Student: The target is a bacterial acyl carrier protein, which holds growing acyl chains during biosynthesis.

Target sequence: MDAQTLHDKLTGVFRAVFGSDTLTVTDATTAADVEGWDSLAQINLVVGAEEAFAVRFAVAEIRALKDVGGFKALIATKIQAAGR

Starting nanobody: QVQLVESGGGLVQAGGSLRLSCAASGISLRFMIMAWYRQDPGKQRALVARIYLNGKAEYDDSVKGRFTISRDNAKNTVHLQMNSLKPEDTAVYYCNAYSLRDQRNYWGQGTQVTVSS

The two are predicted to dock like this:
């Protein structure tokens, strides 16, 4: 999966979770940058990404994330590890 | 395979209420953006209500305050509570689901709602 396709698909997950069809994110986006990014939204983002990309994340991997760029890199790593 | 089955349509007098239901199978609604559309004869389907994963709902202006979309992830169903019905609400209503995984829309077969004066 190329980087732009991954970014666009992850943006779709954000939009579905936050209920906004116009929300955009960048690699530098953090929880502080997005209205409503609380603990429940975080859980829904993780589970939504697991569903959308057919991958699984460990708790430690999620806790280490600082921004959307890190999340994209983690997703890409998981997709590659699954032989996709 | 993903299937959506609508129910709850019928004939009702103006001012009355109906509750539409959409039962999903083959996928969990938790990961779907769910919607109700309506179709008038000779026209394209038009959005009536949409509900996102976080429960936030959007409505067409013509139904705000009268219709409520809700989801029940445990029962894998979506509902449209239709109150204060008007003859203008007469249409075929379709359940729609957008899958995050498949990046595509799924449609039910529709249920007729007829509101008499």

Where is the site?

Tutor: It spans two helical stretches of the target, around Ala16 and Glu51, and the loop containing Gly19. Numbering runs sequentially along each chain, without an antibody scheme. All structures and binding outcomes here are computed, not measured. Each variant is compared with the template, the best design so far.

Student: What about tryptophan in place of Tyr52, in the binder's CDR2?

Tutor: Tyr52 rests against the target's Ala16 and Gly19. This variant outperforms the start by a wide margin in silico and becomes the template. Trp52 also reaches Arg15, Ser20 and Asp21, and the binder's Arg50 gains a salt bridge to Asp21, though its Asn54 loses some contact with Phe18. The larger ring probably covers more of the junction between helix and loop.

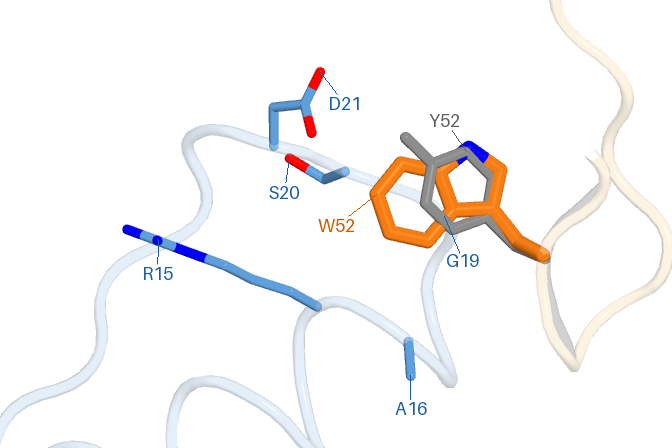
Tryptophan in place of Tyr52 beside the target's Arg15, Ala16, Gly19, Ser20 and Asp21, with the old side chain gray, the new orange and target residues blue. Here and below, any dashes link polar atoms that lie close in one sampled model; a bond that most other predictions lack is treated as absent in the text.

Student: And tryptophan in place of Phe31 in CDR1, with serine in place of Arg101 in CDR3?

Tutor: Phe31 touches the target's Val47 and Glu51. Arg101 forms a salt bridge with Glu51 and a backbone hydrogen bond to Lys9. The variant underperforms in silico, so the template stays. Trp31 adds the target's Gly48, while Ser101 keeps only the backbone bond. Either the lost charge pair or the bulkier ring could be responsible.

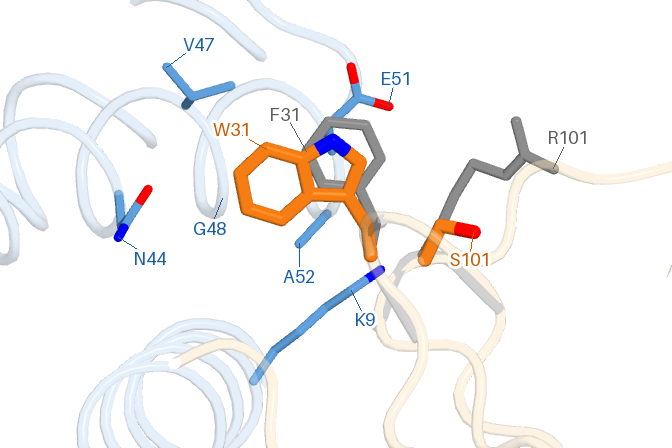
Tryptophan in place of Phe31 and serine in place of Arg101, near the target's Lys9, Val47 and Glu51.

Student: How about valine in place of Leu29 and glutamate in place of Gln103?

Tutor: Leu29, in CDR1, has no lasting target contact, and Gln103, in CDR3, lies against the target's Lys9. The pair outperforms the template in silico, and both carry forward. Val29 makes no lasting contact either, but Glu103 adds a salt bridge to Lys9. Complementary charge is a plausible explanation, though neither mutation is tested alone.

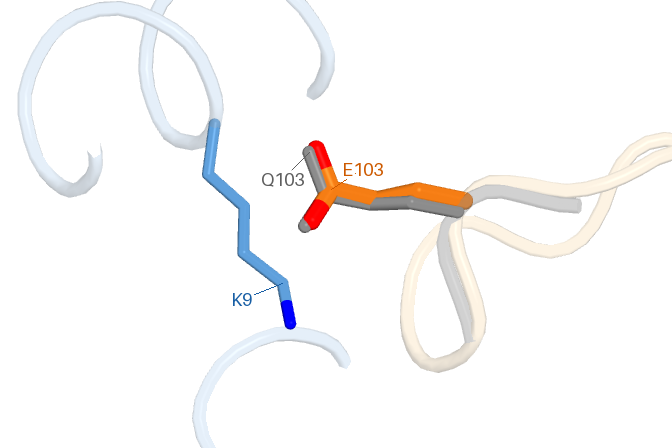
Glutamate in place of Gln103, beside the target's Lys9.

Student: What about leucine in place of Phe31 and alanine in place of Met32?

Tutor: Phe31 meets the target's Val47 and Glu51, while Met32 has no steady partner there. In silico, this variant outperforms the template and replaces it. Leu31 keeps both contacts, and Ala32 makes none. Elsewhere, the binder's Arg30 gains a hydrogen bond to Asn44, Asn54 regains Phe18 and Arg101 settles against Glu51, while Leu100 leaves Ala16. The smaller side chains may together let the loops seat better.

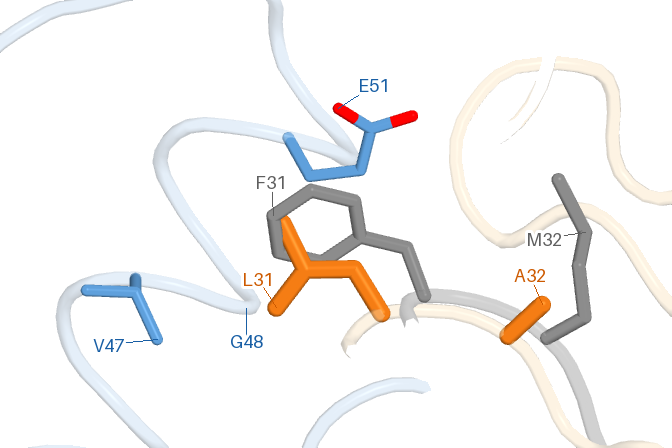
Leucine in place of Phe31 and alanine in place of Met32, near the target's Val47, Gly48 and Glu51.

Student: In CDR2, what about histidine in place of Asn54 and leucine in place of Lys56?

Tutor: Asn54 touches the target's Val17 and Phe18 and hydrogen-bonds to their backbone. Lys56 does likewise with Gly19. The variant underperforms badly in silico and is dropped. No reliable binding arrangement emerges. Leucine's side chain cannot hydrogen-bond, and histidine may fit poorly against that backbone.

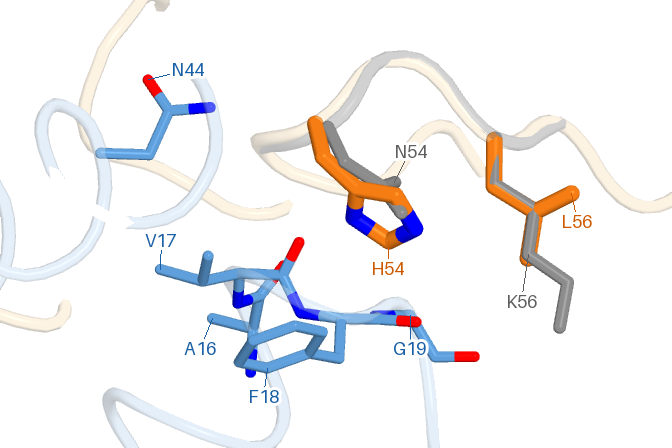
Histidine in place of Asn54 and leucine in place of Lys56, laid onto the template's pose near the target's Val17, Phe18 and Gly19.

Student: And arginine in place of Leu53, with tyrosine in place of Leu100?

Tutor: Leu53, in CDR2, nestles against the target's Ala16 and Val17, with a backbone-to-backbone hydrogen bond to Ala16. Leu100, in CDR3, touches Ala52. This pair underperforms severely in silico, leaving the template unchanged. Its placement is too uncertain to read contacts from. Both replacements are larger and more polar, which may suit these small nonpolar partners poorly.

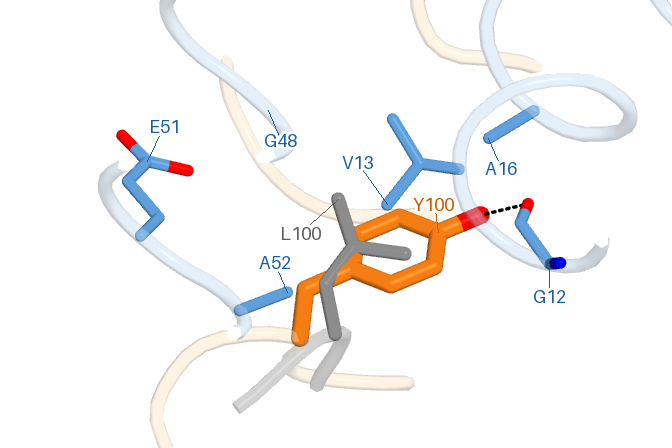
Tyrosine in place of Leu100, near the target's Gly12, Val13, Ala16 and Ala52.

Student: What happens with tyrosine in place of both Arg101 and Glu103?

Tutor: Arg101 now touches the target's Glu51 and Ala54, and binds Glu51 through a salt bridge and a hydrogen bond to its backbone. It retains its bond to Lys9, with which Glu103 pairs. The variant underperforms heavily in silico and is set aside. It cannot be placed with confidence, perhaps because neutral rings replace both of CDR3's charge pairs.

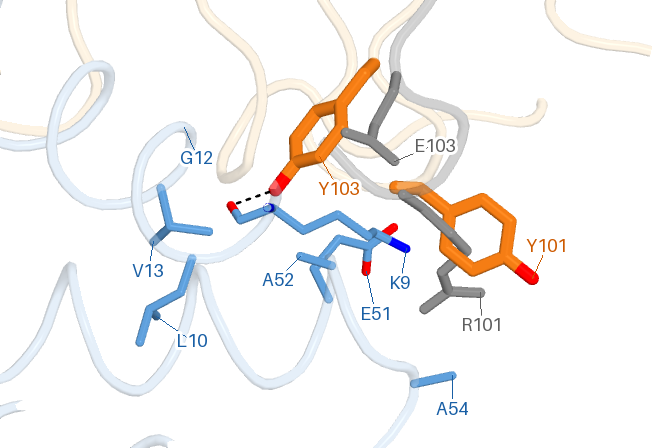
Tyrosine in place of Arg101 and Glu103, near the target's Lys9, Glu51 and Ala54.

Student: How about glutamine in place of Arg30 and phenylalanine in place of Leu31?

Tutor: Arg30 hydrogen-bonds to the target's Asn44, and Leu31 sits against Val47 and Glu51. The template stays, as this variant underperforms in silico. Gln30 has no stable contact, while Phe31 keeps leucine's partners. The binder's Asn54 loses Phe18, and Leu100 moves from Ala52 to Ala16. Glutamine may be too short, or the ring may shift the neighbouring loops.

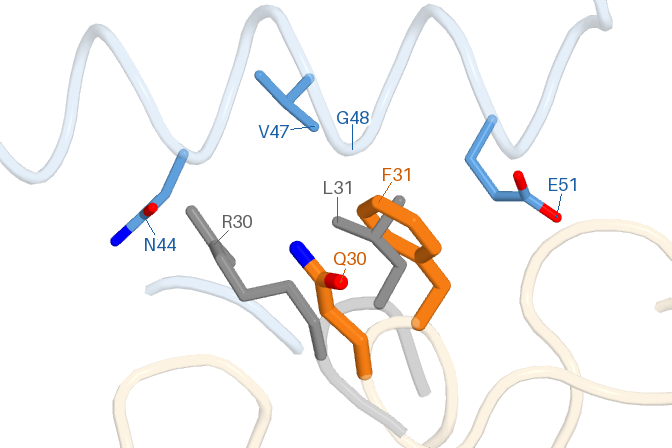
Glutamine in place of Arg30 and phenylalanine in place of Leu31, near the target's Asn44, Val47 and Glu51.

Student: And serine in place of Asn54, with valine in place of Glu103?

Tutor: Asn54 bonds to the backbone of the target's Val17 and Phe18, and Glu103 pairs with Lys9. In silico the variant roughly matches the template, which is retained. Ser54 only grazes Ala16, Val17 and Asn44, and Val103 touches Lys9 without a salt bridge. The binder's Lys56 and Arg101 lose some packing, but Leu100 gains Val13 and Ala16, which may compensate. Neither original side chain appears indispensable.

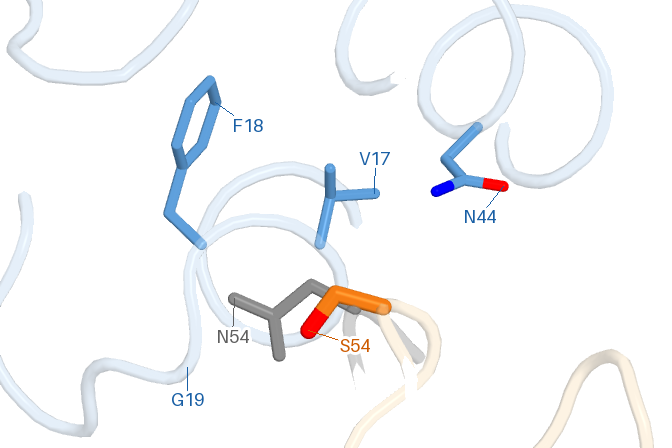
Serine in place of Asn54, near the target's Val17, Phe18 and Asn44.

Student: What about proline in place of Leu100 and serine in place of Glu103?

Tutor: Leu100 contacts the target's Ala52, and Glu103 both touches and pairs with Lys9. These mutations underperform by a large margin in silico and are discarded. Pro100 merely brushes Lys9, Gly12, Val13 and Ala16, and Ser103 hardly reaches Lys9. The binder's Arg101 gains Ala52 but loses its bond to Glu51's backbone. Proline may distort CDR3 while serine supplies little packing.

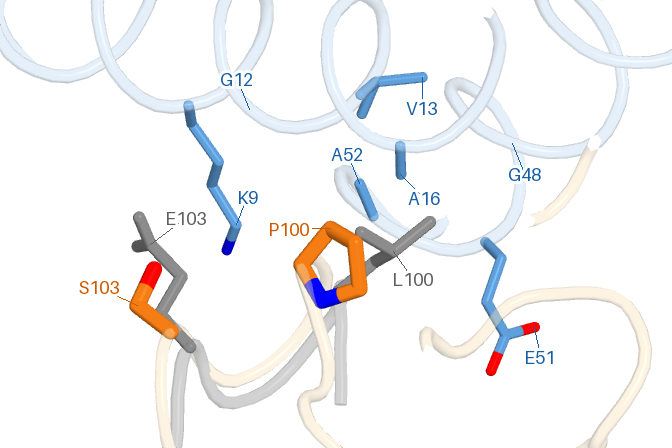
Proline in place of Leu100 and serine in place of Glu103, near the target's Lys9, Ala16 and Ala52.

Student: How does valine in place of Ile33 fare?

Tutor: Ile33, in CDR1, leans on the target's Ala16. The variant performs about level with the template in silico and is not adopted. Val33 preserves the contact, and the binder's Leu100 picks up Gly48. Either branched nonpolar side chain seems sufficient.

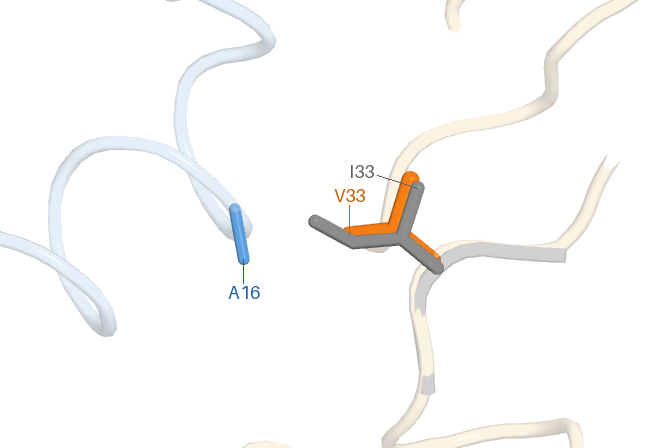
Valine in place of Ile33, beside the target's Ala16.

Student: And glutamate in place of Leu31, with histidine in place of Arg101?

Tutor: Both touch the target's Glu51, Leu31 alongside Val47 and Arg101 with a salt bridge. The variant underperforms sharply in silico, so the template holds. Glu31 loses Val47 and puts negative charge beside Glu51. His101 keeps the backbone bond to Lys9 and touches Ala52, but forms no salt bridge. The pose shifts, and the binder's Arg30 and Asn54 lose Asn44 and Phe18, respectively. Repulsion in place of attraction is a likely cause.

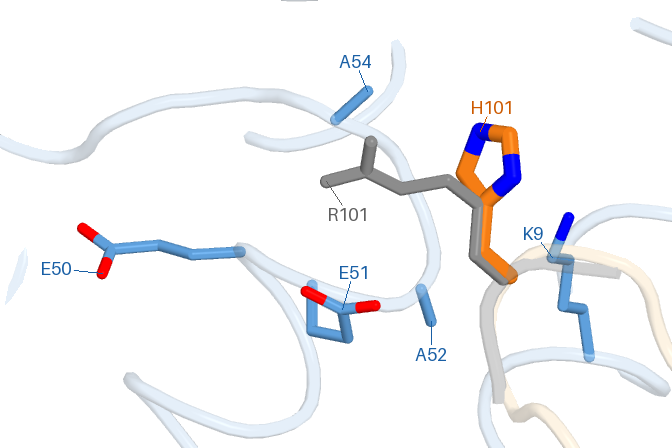
Histidine in place of Arg101, near the target's Lys9, Glu51 and Ala52.

Student: What about alanine in place of Trp52 and glutamate in place of Leu53?

Tutor: Trp52 covers the target's Arg15, Ala16, Gly19 and Asp21, and Leu53 lies against Ala16 and Val17. In silico the pair greatly underperforms and is not kept. No dependable pose is found. Removing the broad ring while putting a charge against nonpolar residues probably undermines CDR2's fit.

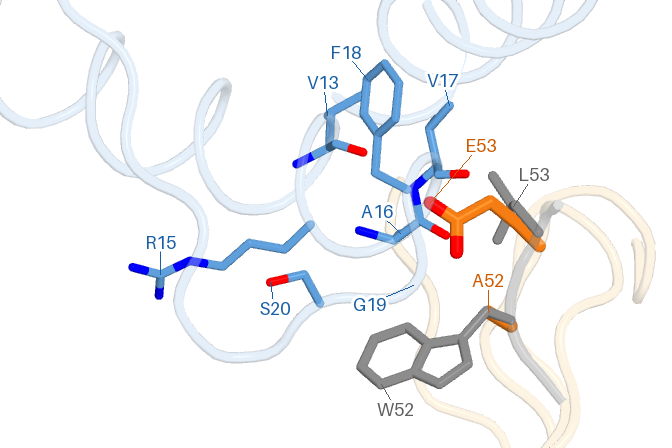
Alanine in place of Trp52 and glutamate in place of Leu53, laid onto the template's pose near the target's Arg15, Ala16, Val17 and Gly19.

Student: How about tyrosine in place of Leu100, with serine in place of Glu103?

Tutor: Their target partners are Ala52 and Lys9, respectively. The template remains, with this variant underperforming by far in silico. Tyr100 touches Gly12, Val13, Ala16 and Ala52, while Ser103 scarcely meets Lys9. The binder's Arg30 and Arg101 lose their hydrogen bonds to Asn44 and Glu51's backbone. The ring may displace its neighbours despite its broader contact, though serine could share the blame.

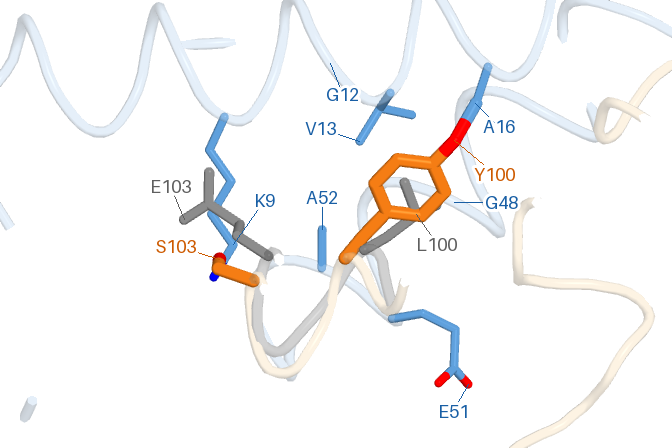
Tyrosine in place of Leu100 and serine in place of Glu103, near the target's Lys9, Val13, Ala16 and Ala52.

Student: And methionine in place of Leu31, with glutamate in place of Lys56?

Tutor: Leu31 meets the target's Val47 and Glu51, and Lys56 hydrogen-bonds to Gly19's backbone. This combination underperforms in silico and is left behind. Met31 adds Gly48, but Glu56 only skims Phe18 and Gly19. The binder's Arg30 loses Asn44, and Asn54 loses Phe18. Glutamate cannot donate a hydrogen bond as lysine can, which may loosen CDR2, though methionine's share is unknown.

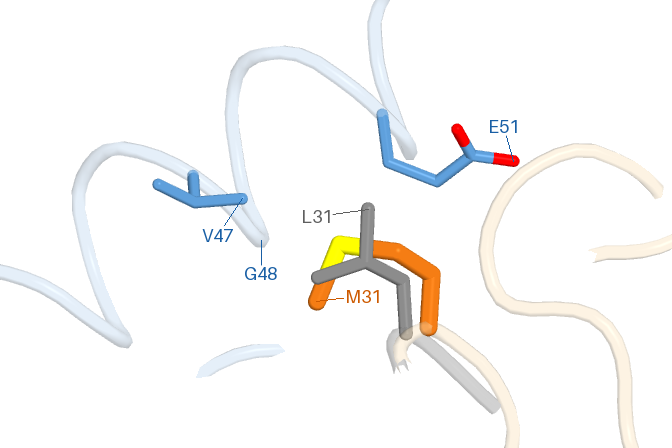
Methionine in place of Leu31, near the target's Val47, Gly48 and Glu51.

Student: What about leucine in place of Arg50 and proline in place of Leu53?

Tutor: Arg50, in CDR2, pairs with the target's Asp21, and Leu53 bonds to Ala16 through the backbone. The variant strongly underperforms in silico, and the template stands. Its position on the target is unresolved. Leucine cannot form the salt bridge and proline lacks a backbone amide hydrogen, so two anchors may disappear together.

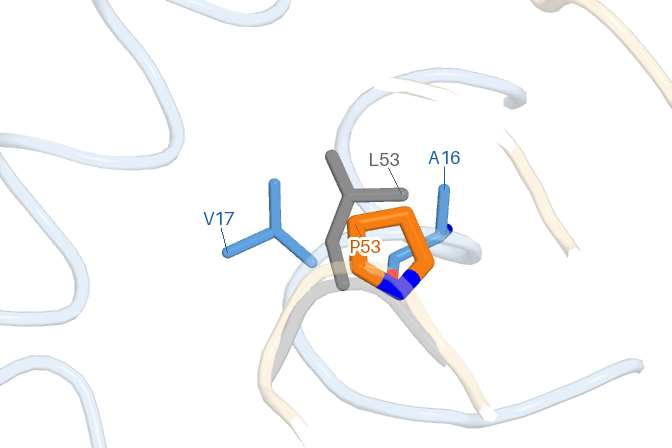
Proline in place of Leu53, laid onto the template's pose near the target's Ala16 and Val17.

Student: And arginine in place of Leu100?

Tutor: Leu100 rests against the target's Ala52. This single mutation underperforms dramatically in silico and is not carried forward. Arg100 touches Gly12 instead, with no salt bridge. A long, charged side chain probably suits this largely nonpolar patch poorly.

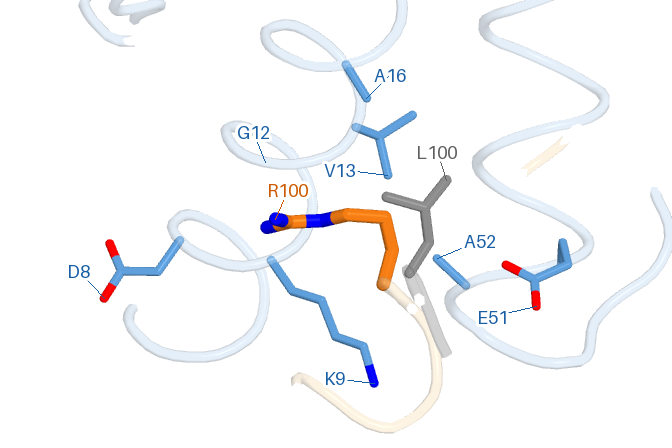
Arginine in place of Leu100, near the target's Lys9, Gly12 and Ala52.

Student: Which design is best overall?

Tutor: The template carrying Val29, Leu31, Ala32, Trp52 and Glu103. It far outperforms the start in silico, with a confidently predicted interface.

Final sequence: QVQLVESGGGLVQAGGSLRLSCAASGISVRLAIMAWYRQDPGKQRALVARIWLNGKAEYDDSVKGRFTISRDNAKNTVHLQMNSLKPEDTAVYYCNAYSLRDERNYWGQGTQVTVSS

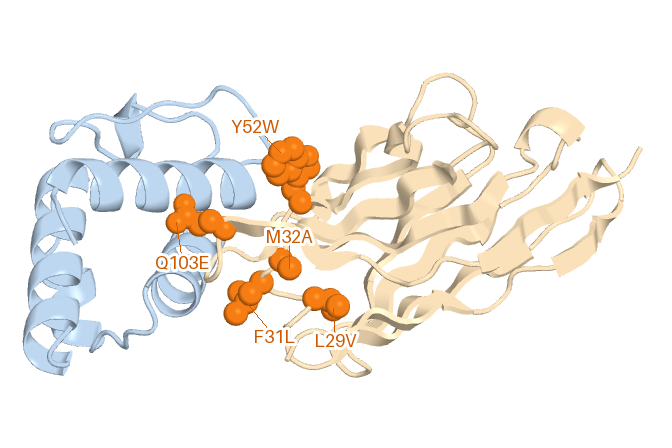
The whole final complex, with the target pale blue, the binder pale orange and side chains that differ from the start as orange spheres.

Student: So what does this target want from a binder?

Tutor: The predictions favor tryptophan at binder position 52, spanning the target's helix and loop around Ala16 and Gly19. They also favor medium-sized nonpolar side chains: leucine at 31 against Val47, isoleucine or valine at 33 against Ala16, leucine at 53 against Ala16 and Val17, and leucine at 100 against Ala52.

Around these, the binder's Arg50, Arg101 and Glu103 complement the target's Asp21, Glu51 and Lys9. Arg30 hydrogen-bonds to Asn44, and Asn54 and Lys56 to the backbone from Val17 to Gly19. Positions 54 and 103 tolerate serine and valine together.

The predictions argue against charge or proline at 53 and 100, tyrosine at 100, negative charge facing Glu51, and giving up Arg101. Most of those warnings come from paired mutations, so the clearest single lessons are to choose tryptophan over tyrosine at 52 and to avoid arginine at 100.